# Mutations at the interface of a minibinder with a phosphodiester glycosidase domain protein

Target sequence: MRCRSSWICFFILAASLLTGCSSLRQAIQNRPCALDPLQPYDTVHINPALHNITMHWKNPETDEPFKTITNLVGWLENTGHSIVAVTNGGIFEPGLVPTGLYVENGHEKQPLNLDDGYGNFYLKPNGVFFVRGDHFGIEEATHFGEGVTEVDFALQSGPLILQDNQIHPAFTPGSKNCRLRSGIGVSPNGHAILAISNGAVNFMDFATWFRDTAGMADALYLDGAISTLHTREHPSISDEVYAGFLAVTRRKE

Starting binder sequence: MEIKIKGYKAAKIKTKNIELPFEVDDKIFISLIGKIDDYLQFAVIFKDIDGHWEDSQYLFKKEELEI

A model of the two together, with the target as the first chain:
Amino acid sequence: MRCRSSWICFFILAASLLTGCSSLRQAIQNRPCALDPLQPYDTVHINPALHNITMHWKNPETDEPFKTITNLVGWLENTGHSIVAVTNGGIFEPGLVPTGLYVENGHEKQPLNLDDGYGNFYLKPNGVFFVRGDHFGIEEATHFGEGVTEVDFALQSGPLILQDNQIHPAFTPGSKNCRLRSGIGVSPNGHAILAISNGAVNFMDFATWFRDTAGMADALYLDGAISTLHTREHPSISDEVYAGFLAVTRRKE
Amino acid sequence: MEIKIKGYKAAKIKTKNIELPFEVDDKIFISLIGKIDDYLQFAVIFKDIDGHWEDSQYLFKKEELEI
């Protein structure tokens, strides 16, 4: 078979119908700089009045990493959550450890990382997405905690693609560095949006979409090639391994 | 000057895979994350075409890399 999986054509045409072909995801990521013209992004809109955002790394019952989106989805369903969406979390180190700040249920499990290094996380400025009650926010990492010192959940990732409507200074207009990309944005009215591209996009165009189309004031890069988004309408079947995840669940009335 | 990245090993691309953004003899840094069928999931650090360090994850067959 020329495709490494019989599912590659379905993933290209209808992402929700594609099954566990990791090679198909890579093929989409390496296409020319082009987005699906009908649906350039898959998005999840998050209203803090209706939804919670939580973060997950290890199963609290076993103290073992969930590793896969399927394991986490199963645990969330078995523990009574009404899932809206699940996506991979921020950038992580070898050994399935978050690269920067990670706070879960009010407990800091990894410290804020202001070091220099190699990779997207270190393309400064980087940032922190946080949840405090029904408030969602994104702050530049060196200023994190200046107005918010206790949070329920937080993760540090990078680059900080959009801050107060300003696009990251390192992004090159017209760049050919196009990838499948995922990120989270926060609007001026406190809503959030998860987005994963349907095709390959550069950082400048990704940030511009968050600002000008999605109406976000701030946005934080989550991941690229291995990004996955699980919804009830389009379940993820990825068997790739991740350190952390973001979950969007319905608030109970 | 030789770069060392904590938790990563230097590797070289041995075989061109059109699905990946690498060329034969490119030097990259890898760390094993997992396995999916016949593929190894690596965290990869490399210099992108804009001159920035990129970290991403890619699936390789073992024979595509020289470690």

The target was a phosphodiester glycosidase domain-containing protein from a Rhodothermaceae bacterium. The 67-residue binder sat mainly on target loops, which presented hydrophobic surface at Pro94, Tyr118 and Val241, a polar stretch from Ser175 to Arg179, and the acidic Asp239 and Glu240. Target Gln26, Ala27, Asn30 and Asn120 contributed from helices.

Every structure and binding outcome here came from computation, not measurement. A script chose the mutations, and each trial was compared with the reference, the best design up to that point.

## Trial 1: isoleucine 3 to glutamine

In the predictions, the glutamine 3 variant looked neither better nor worse than the reference. Binder Ile3, in a loop, lay against target Tyr118. Glutamine kept that contact and added a hydrogen bond to the tyrosine, without evident benefit. Ile3 stayed.

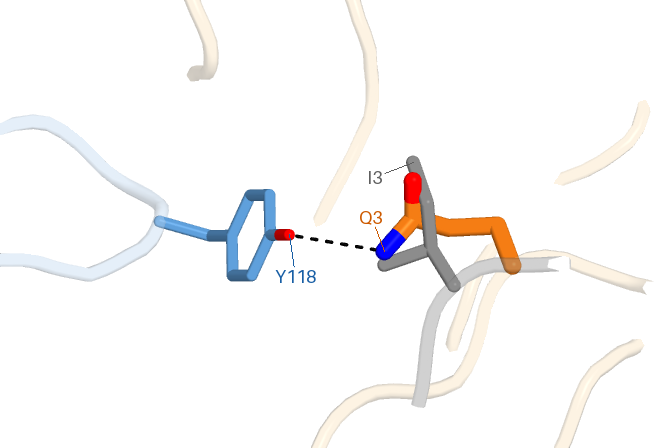
Isoleucine 3 to glutamine beside target Tyr118, with the old side chain gray, the new one orange and the target blue. These views use one predicted model apiece and draw its polar contacts as dashes; the discussion ignores those that don't recur across predictions.

## Trial 2: isoleucine 49 to valine

With valine at loop position 49, the binder's predicted strength was about unchanged. Both side chains rested on target Lys176 and Asn177, suggesting that isoleucine's extra carbon added little. The mutation was not kept.

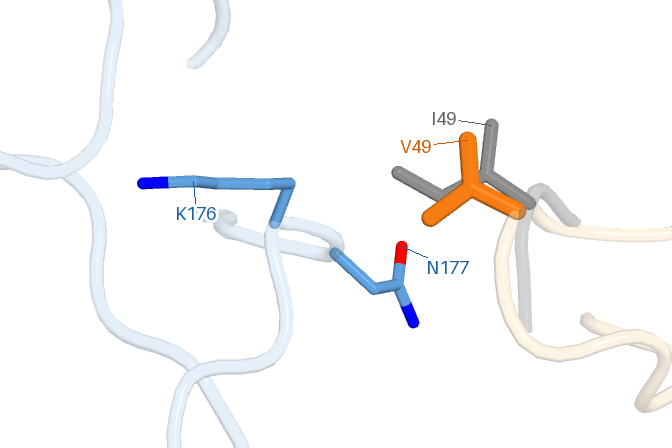
Isoleucine 49 to valine, with target Lys176 and Asn177.

## Trial 3: glutamate 19 to histidine

The histidine 19 variant was expected to bind about as well as the reference. This loop residue still touched target Ala27 and hydrogen-bonded through its backbone to target Asn30, neither of which requires a negative charge. The reference stood.

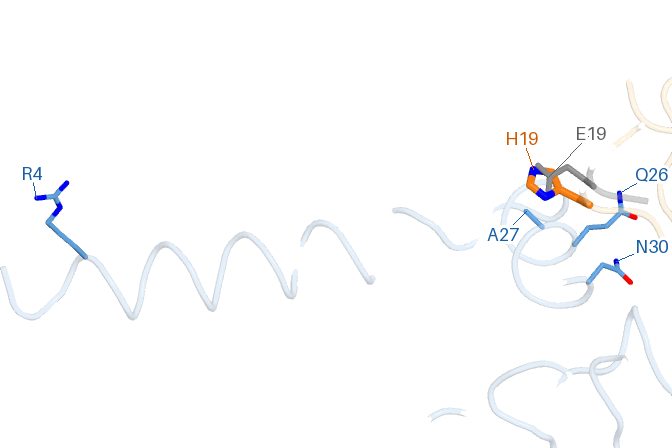
Glutamate 19 to histidine, near target Gln26, Ala27 and Asn30.

## Trial 4: isoleucine 36 to glutamine

Predicted affinity stayed level with glutamine 36, which was not adopted. Binder Ile36, on the second strand, had lain against target Asp239 and Glu240, whereas glutamine only grazed target Ser22. Binder Ile33 also left target Val241, so these contacts appeared dispensable.

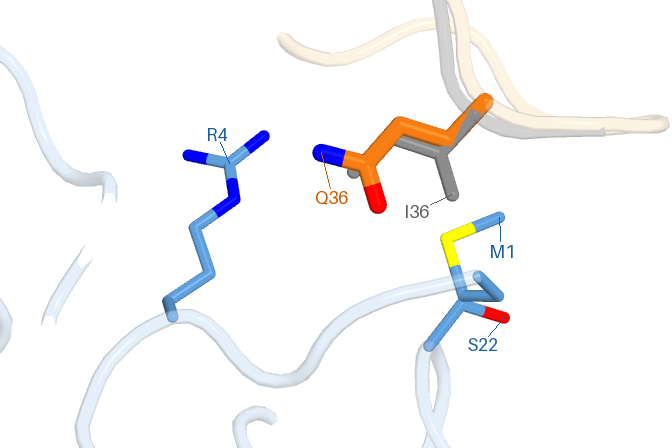
Isoleucine 36 to glutamine, with the old binder laid onto the new pose near target Met1, Arg4 and Ser22.

## Trial 5: glutamate 54 to aspartate

As modelled, the aspartate 54 variant looked like a better binder than the reference. Binder Glu54, on the fourth strand, had formed a hydrogen bond with target Asn177 and a salt bridge with target Arg179. Aspartate preserved both and also bonded to target Asn120.

Binder Asp55 gained a backbone hydrogen bond to that arginine, while binder Pro21 lost contact with it. The shorter acid may have let the strand fit this polar patch more closely. Asp54 was carried forward.

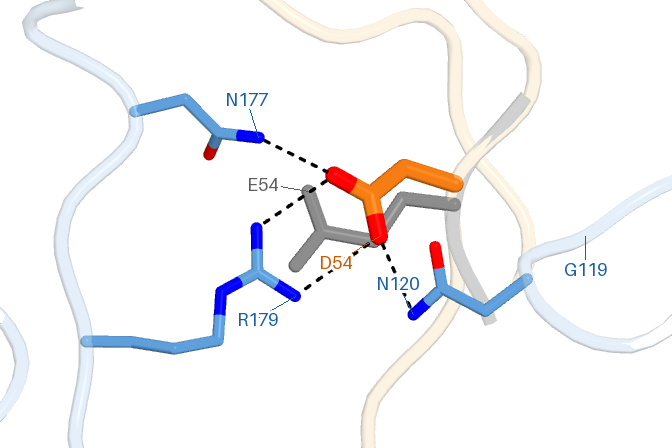
Glutamate 54 to aspartate, among target Gly119, Asn120, Asn177 and Arg179.

## Trial 6: tryptophan 53 to phenylalanine

Bearing phenylalanine 53, the binder was predicted to bind less strongly. The smaller ring on the fourth strand still met target Tyr118, but binder Leu59 lost a backbone hydrogen bond to target Gln26. Tryptophan, whose broader ring may have covered the tyrosine better, was retained.

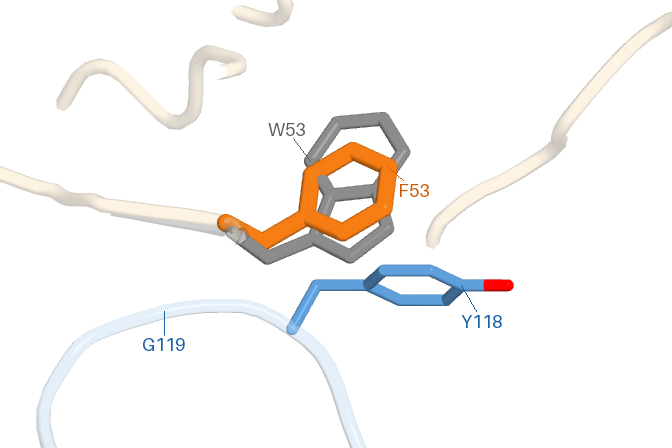
Tryptophan 53 to phenylalanine, with target Tyr118 and Gly119.

## Trial 7: glutamate 19 to lysine and histidine 52 to asparagine

The variant with lysine 19 and asparagine 52 was expected to bind less tightly than the reference. Binder Lys19 touched target Gln26 as well as Ala27, and binder Ser56 met target Arg179. On the fourth strand, binder Asn52 stayed against target Leu123 but lacked histidine's hydrogen bond to the backbone of target Ala170. That loss may have mattered, although neither mutation was tested alone. Both were dropped.

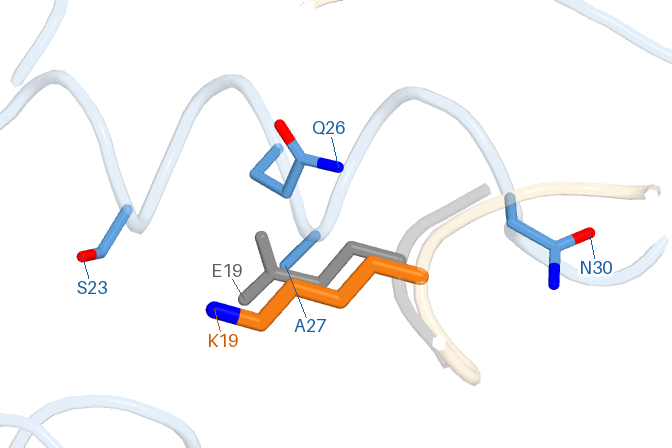
Glutamate 19 to lysine, near target Ser23, Gln26, Ala27 and Asn30.

## Trial 8: isoleucine 36 to lysine and glutamine 41 to arginine

Computed affinity was essentially flat with lysine 36 and arginine 41. Binder Lys36 traded packing for a salt bridge with target Asp239, but approached the positive target Arg25. Binder Arg41, on the third strand, paired with target Glu240 and gave up glutamine's hydrogen bond to the backbone of target Val241. Repulsion and lost contacts may have offset the new charge pairs. Neither mutation was kept.

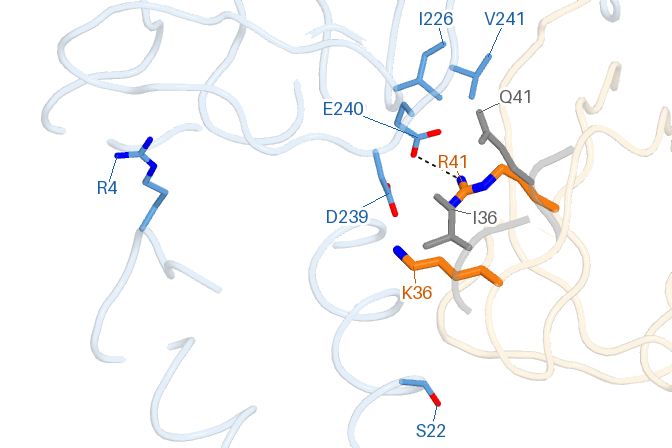
Isoleucine 36 to lysine and glutamine 41 to arginine, with target Asp239, Glu240 and Val241.

## Trial 9: aspartate 50 to glutamine

The glutamine 50 variant looked far worse than the reference in the predictions and was discarded. Binder Asp50 had hydrogen-bonded from a loop to target Ser175. The variant could not be placed reliably, leaving its contacts unknown. A short, acidic side chain may have been needed to shape the loop or anchor it.

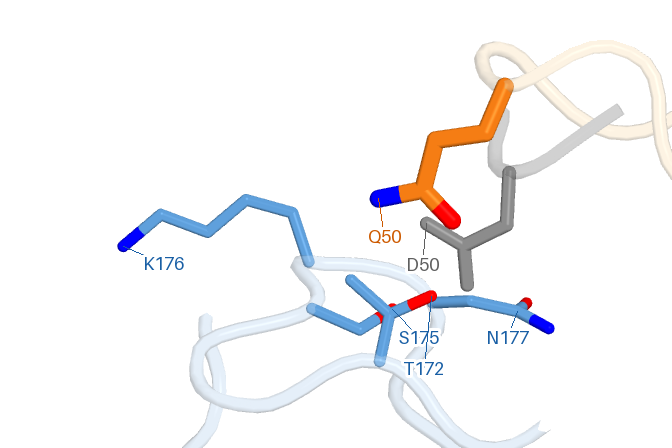
Aspartate 50 to glutamine, laid onto the earlier design's pose beside target Thr172, Ser175, Lys176 and Asn177.

## Trial 10: isoleucine 45 to leucine and tyrosine 58 to glutamine

Carrying leucine 45 and glutamine 58, the binder was predicted to bind far less strongly. Binder Ile45, on the third strand, had pressed against target Tyr118, while binder Tyr58, on the fourth, only brushed target Gln26, Gln29 and Arg179. No dependable binding arrangement emerged, so contacts could not show which mutation was responsible. Both were rejected.

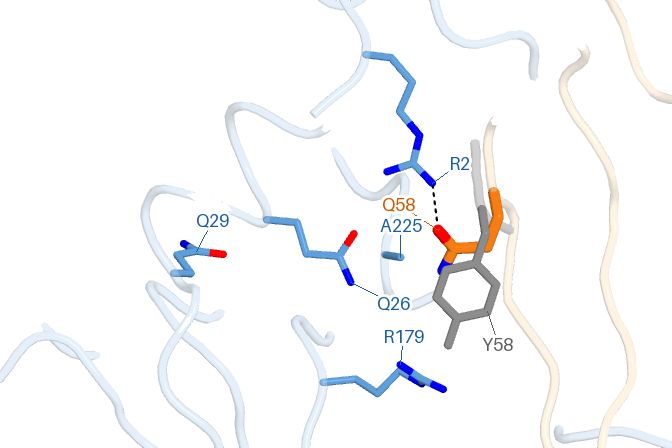
Tyrosine 58 to glutamine, with target Gln26, Gln29, Arg179 and Ala225.

## Trial 11: alanine 10 to proline and glutamate 19 to threonine

The variant with proline 10 and threonine 19 was expected to bind more tightly than the reference. Binder Thr19 kept the contact with target Ala27 and added packing and a hydrogen bond with target Gln26, as suits a small, branched side chain with a hydroxyl. Binder Gln57 and Tyr58 gained contacts with target Phe92 and Ala225, respectively.

Position 10, on the binder's first strand, had no consistent target contact before or after, but proline could have acted through the fold. Neither mutation could be credited alone, and both were carried forward.

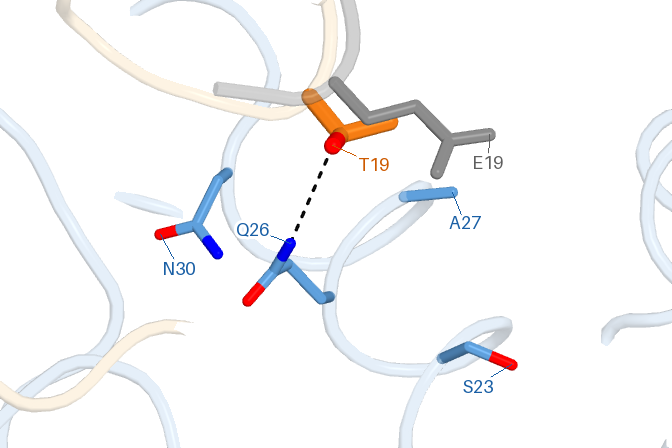
Glutamate 19 to threonine, near target Ser23, Gln26, Ala27 and Asn30.

## Trial 12: isoleucine 49 to serine and glutamine 57 to arginine

Predicted affinity held steady with serine 49 and arginine 57. Binder Ser49 exchanged packing for a hydrogen bond to target Asn177. Binder Arg57 remained against target Phe92 and Ile226, adding a salt bridge to target Glu240 and a hydrogen bond to the backbone of target Val241. Binder Thr19 and Ile33 lost packing, which perhaps cancelled the polar gains. The reference was unchanged.

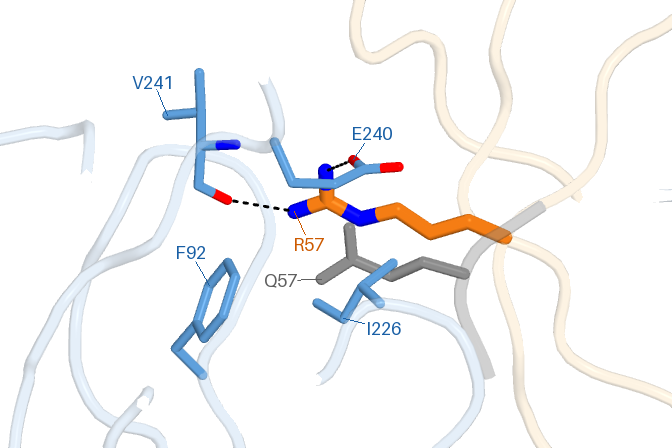
Glutamine 57 to arginine, among target Phe92, Ile226, Glu240 and Val241.

## Trial 13: tryptophan 53 to phenylalanine

Modelled now alongside Pro10 and Thr19, phenylalanine 53 again gave a worse-looking binder than the reference. Contact with target Tyr118 persisted, but binder Tyr58 left target Ala225. The secondary loss differed from that in trial 6, pointing to the smaller ring as the shared cause. Trp53 stayed.

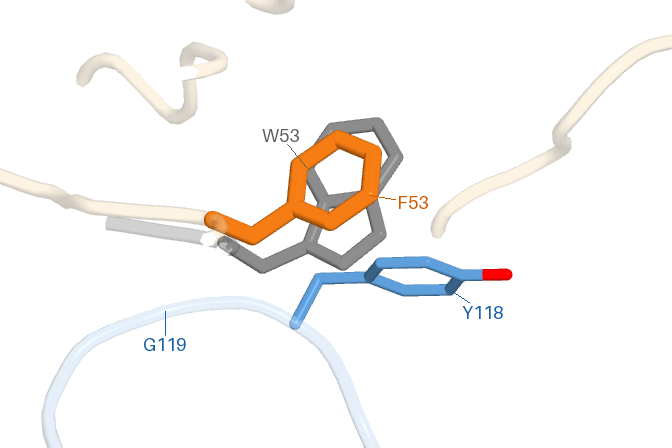
Tryptophan 53 to phenylalanine, beside target Tyr118 and Gly119.

## Trial 14: isoleucine 33 to tryptophan and tryptophan 53 to serine

With tryptophan 33 and serine 53, the binder was computed to bind far more weakly. On the second strand, binder Trp33 kept target Phe92 and spread onto Glu93, Pro94 and Leu96, but left Val241. Binder Ser53 touched target Tyr118 and bonded to the backbone of target Gly119.

Binder Ile36 and Gln41 lost packing with target Glu240, and Gln41 switched its hydrogen bond from target Val241 to that glutamate. Removing the large ring at 53 was a plausible cause, given the phenylalanine results, but Trp33 may have contributed. Neither was kept.

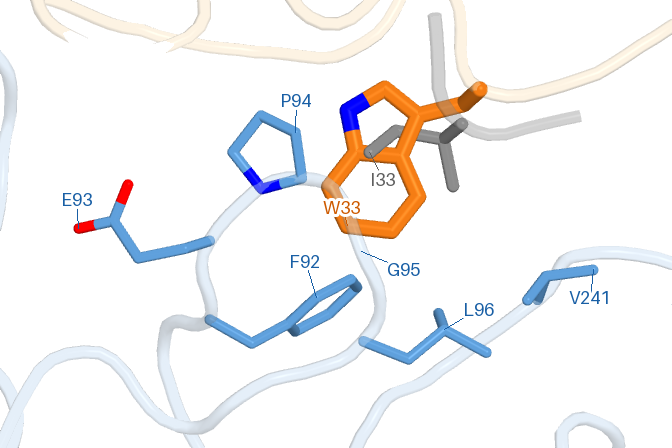
Isoleucine 33 to tryptophan, with target Phe92 through Leu96 and Val241.

## Trial 15: alanine 43 to lysine

Predicted affinity rose with lysine 43, which was adopted. Binder Ala43, on the third strand, had made no lasting target contact, whereas lysine reached the backbone of target Phe92 and formed a hydrogen bond. This apparently outweighed changes at binder Asp55, which lost a hydrogen bond to target Asn120 and approached the similarly charged target Asp223.

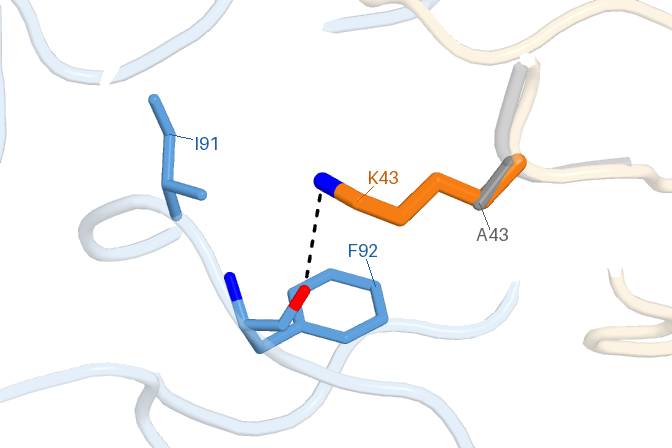
Alanine 43 to lysine, with target Ile91 and Phe92.

## The final design

The best design combined glutamate 54 to aspartate, alanine 10 to proline, glutamate 19 to threonine and alanine 43 to lysine. It was predicted to bind far better than the starting binder, and its interface was modelled with confidence.

Final binder sequence: MEIKIKGYKPAKIKTKNITLPFEVDDKIFISLIGKIDDYLQFKVIFKDIDGHWDDSQYLFKKEELEI

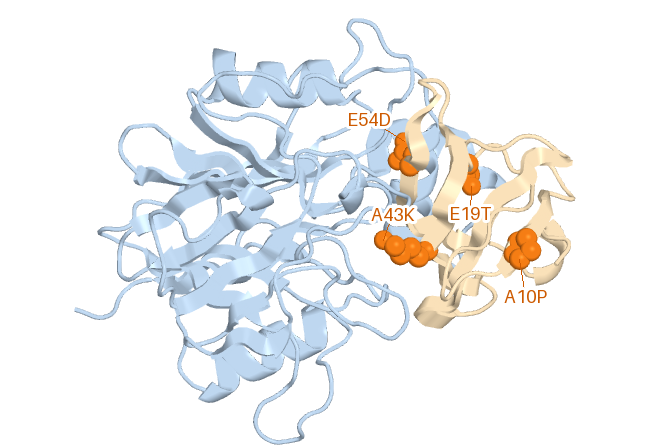
The final complex, with the target pale blue, the binder pale orange and the mutated side chains as orange spheres.

## What the predictions favored

At the target's polar patch, the predictions favored short acids: binder Asp54 among target Asn120, Asn177 and Arg179, and binder Asp50 at target Ser175. Against target Tyr118 they favored a large aromatic at binder position 53, accompanied by Ile3, Ile5 and Ile45. A long hydrogen-bond donor at binder position 43 suited the backbone of target Phe92. Binder Thr19, facing target Gln26, was favored together with Pro10.

The changes to avoid in the binder were a smaller residue at 53 and glutamine at 50. Replacing Ile33, Ile45, His52 or Tyr58 warranted caution, although each was tested only in a pair. Positions 3, 36 and 49 were tolerant, and new salt bridges to target Asp239 and Glu240 brought no predicted gain in the combinations tried.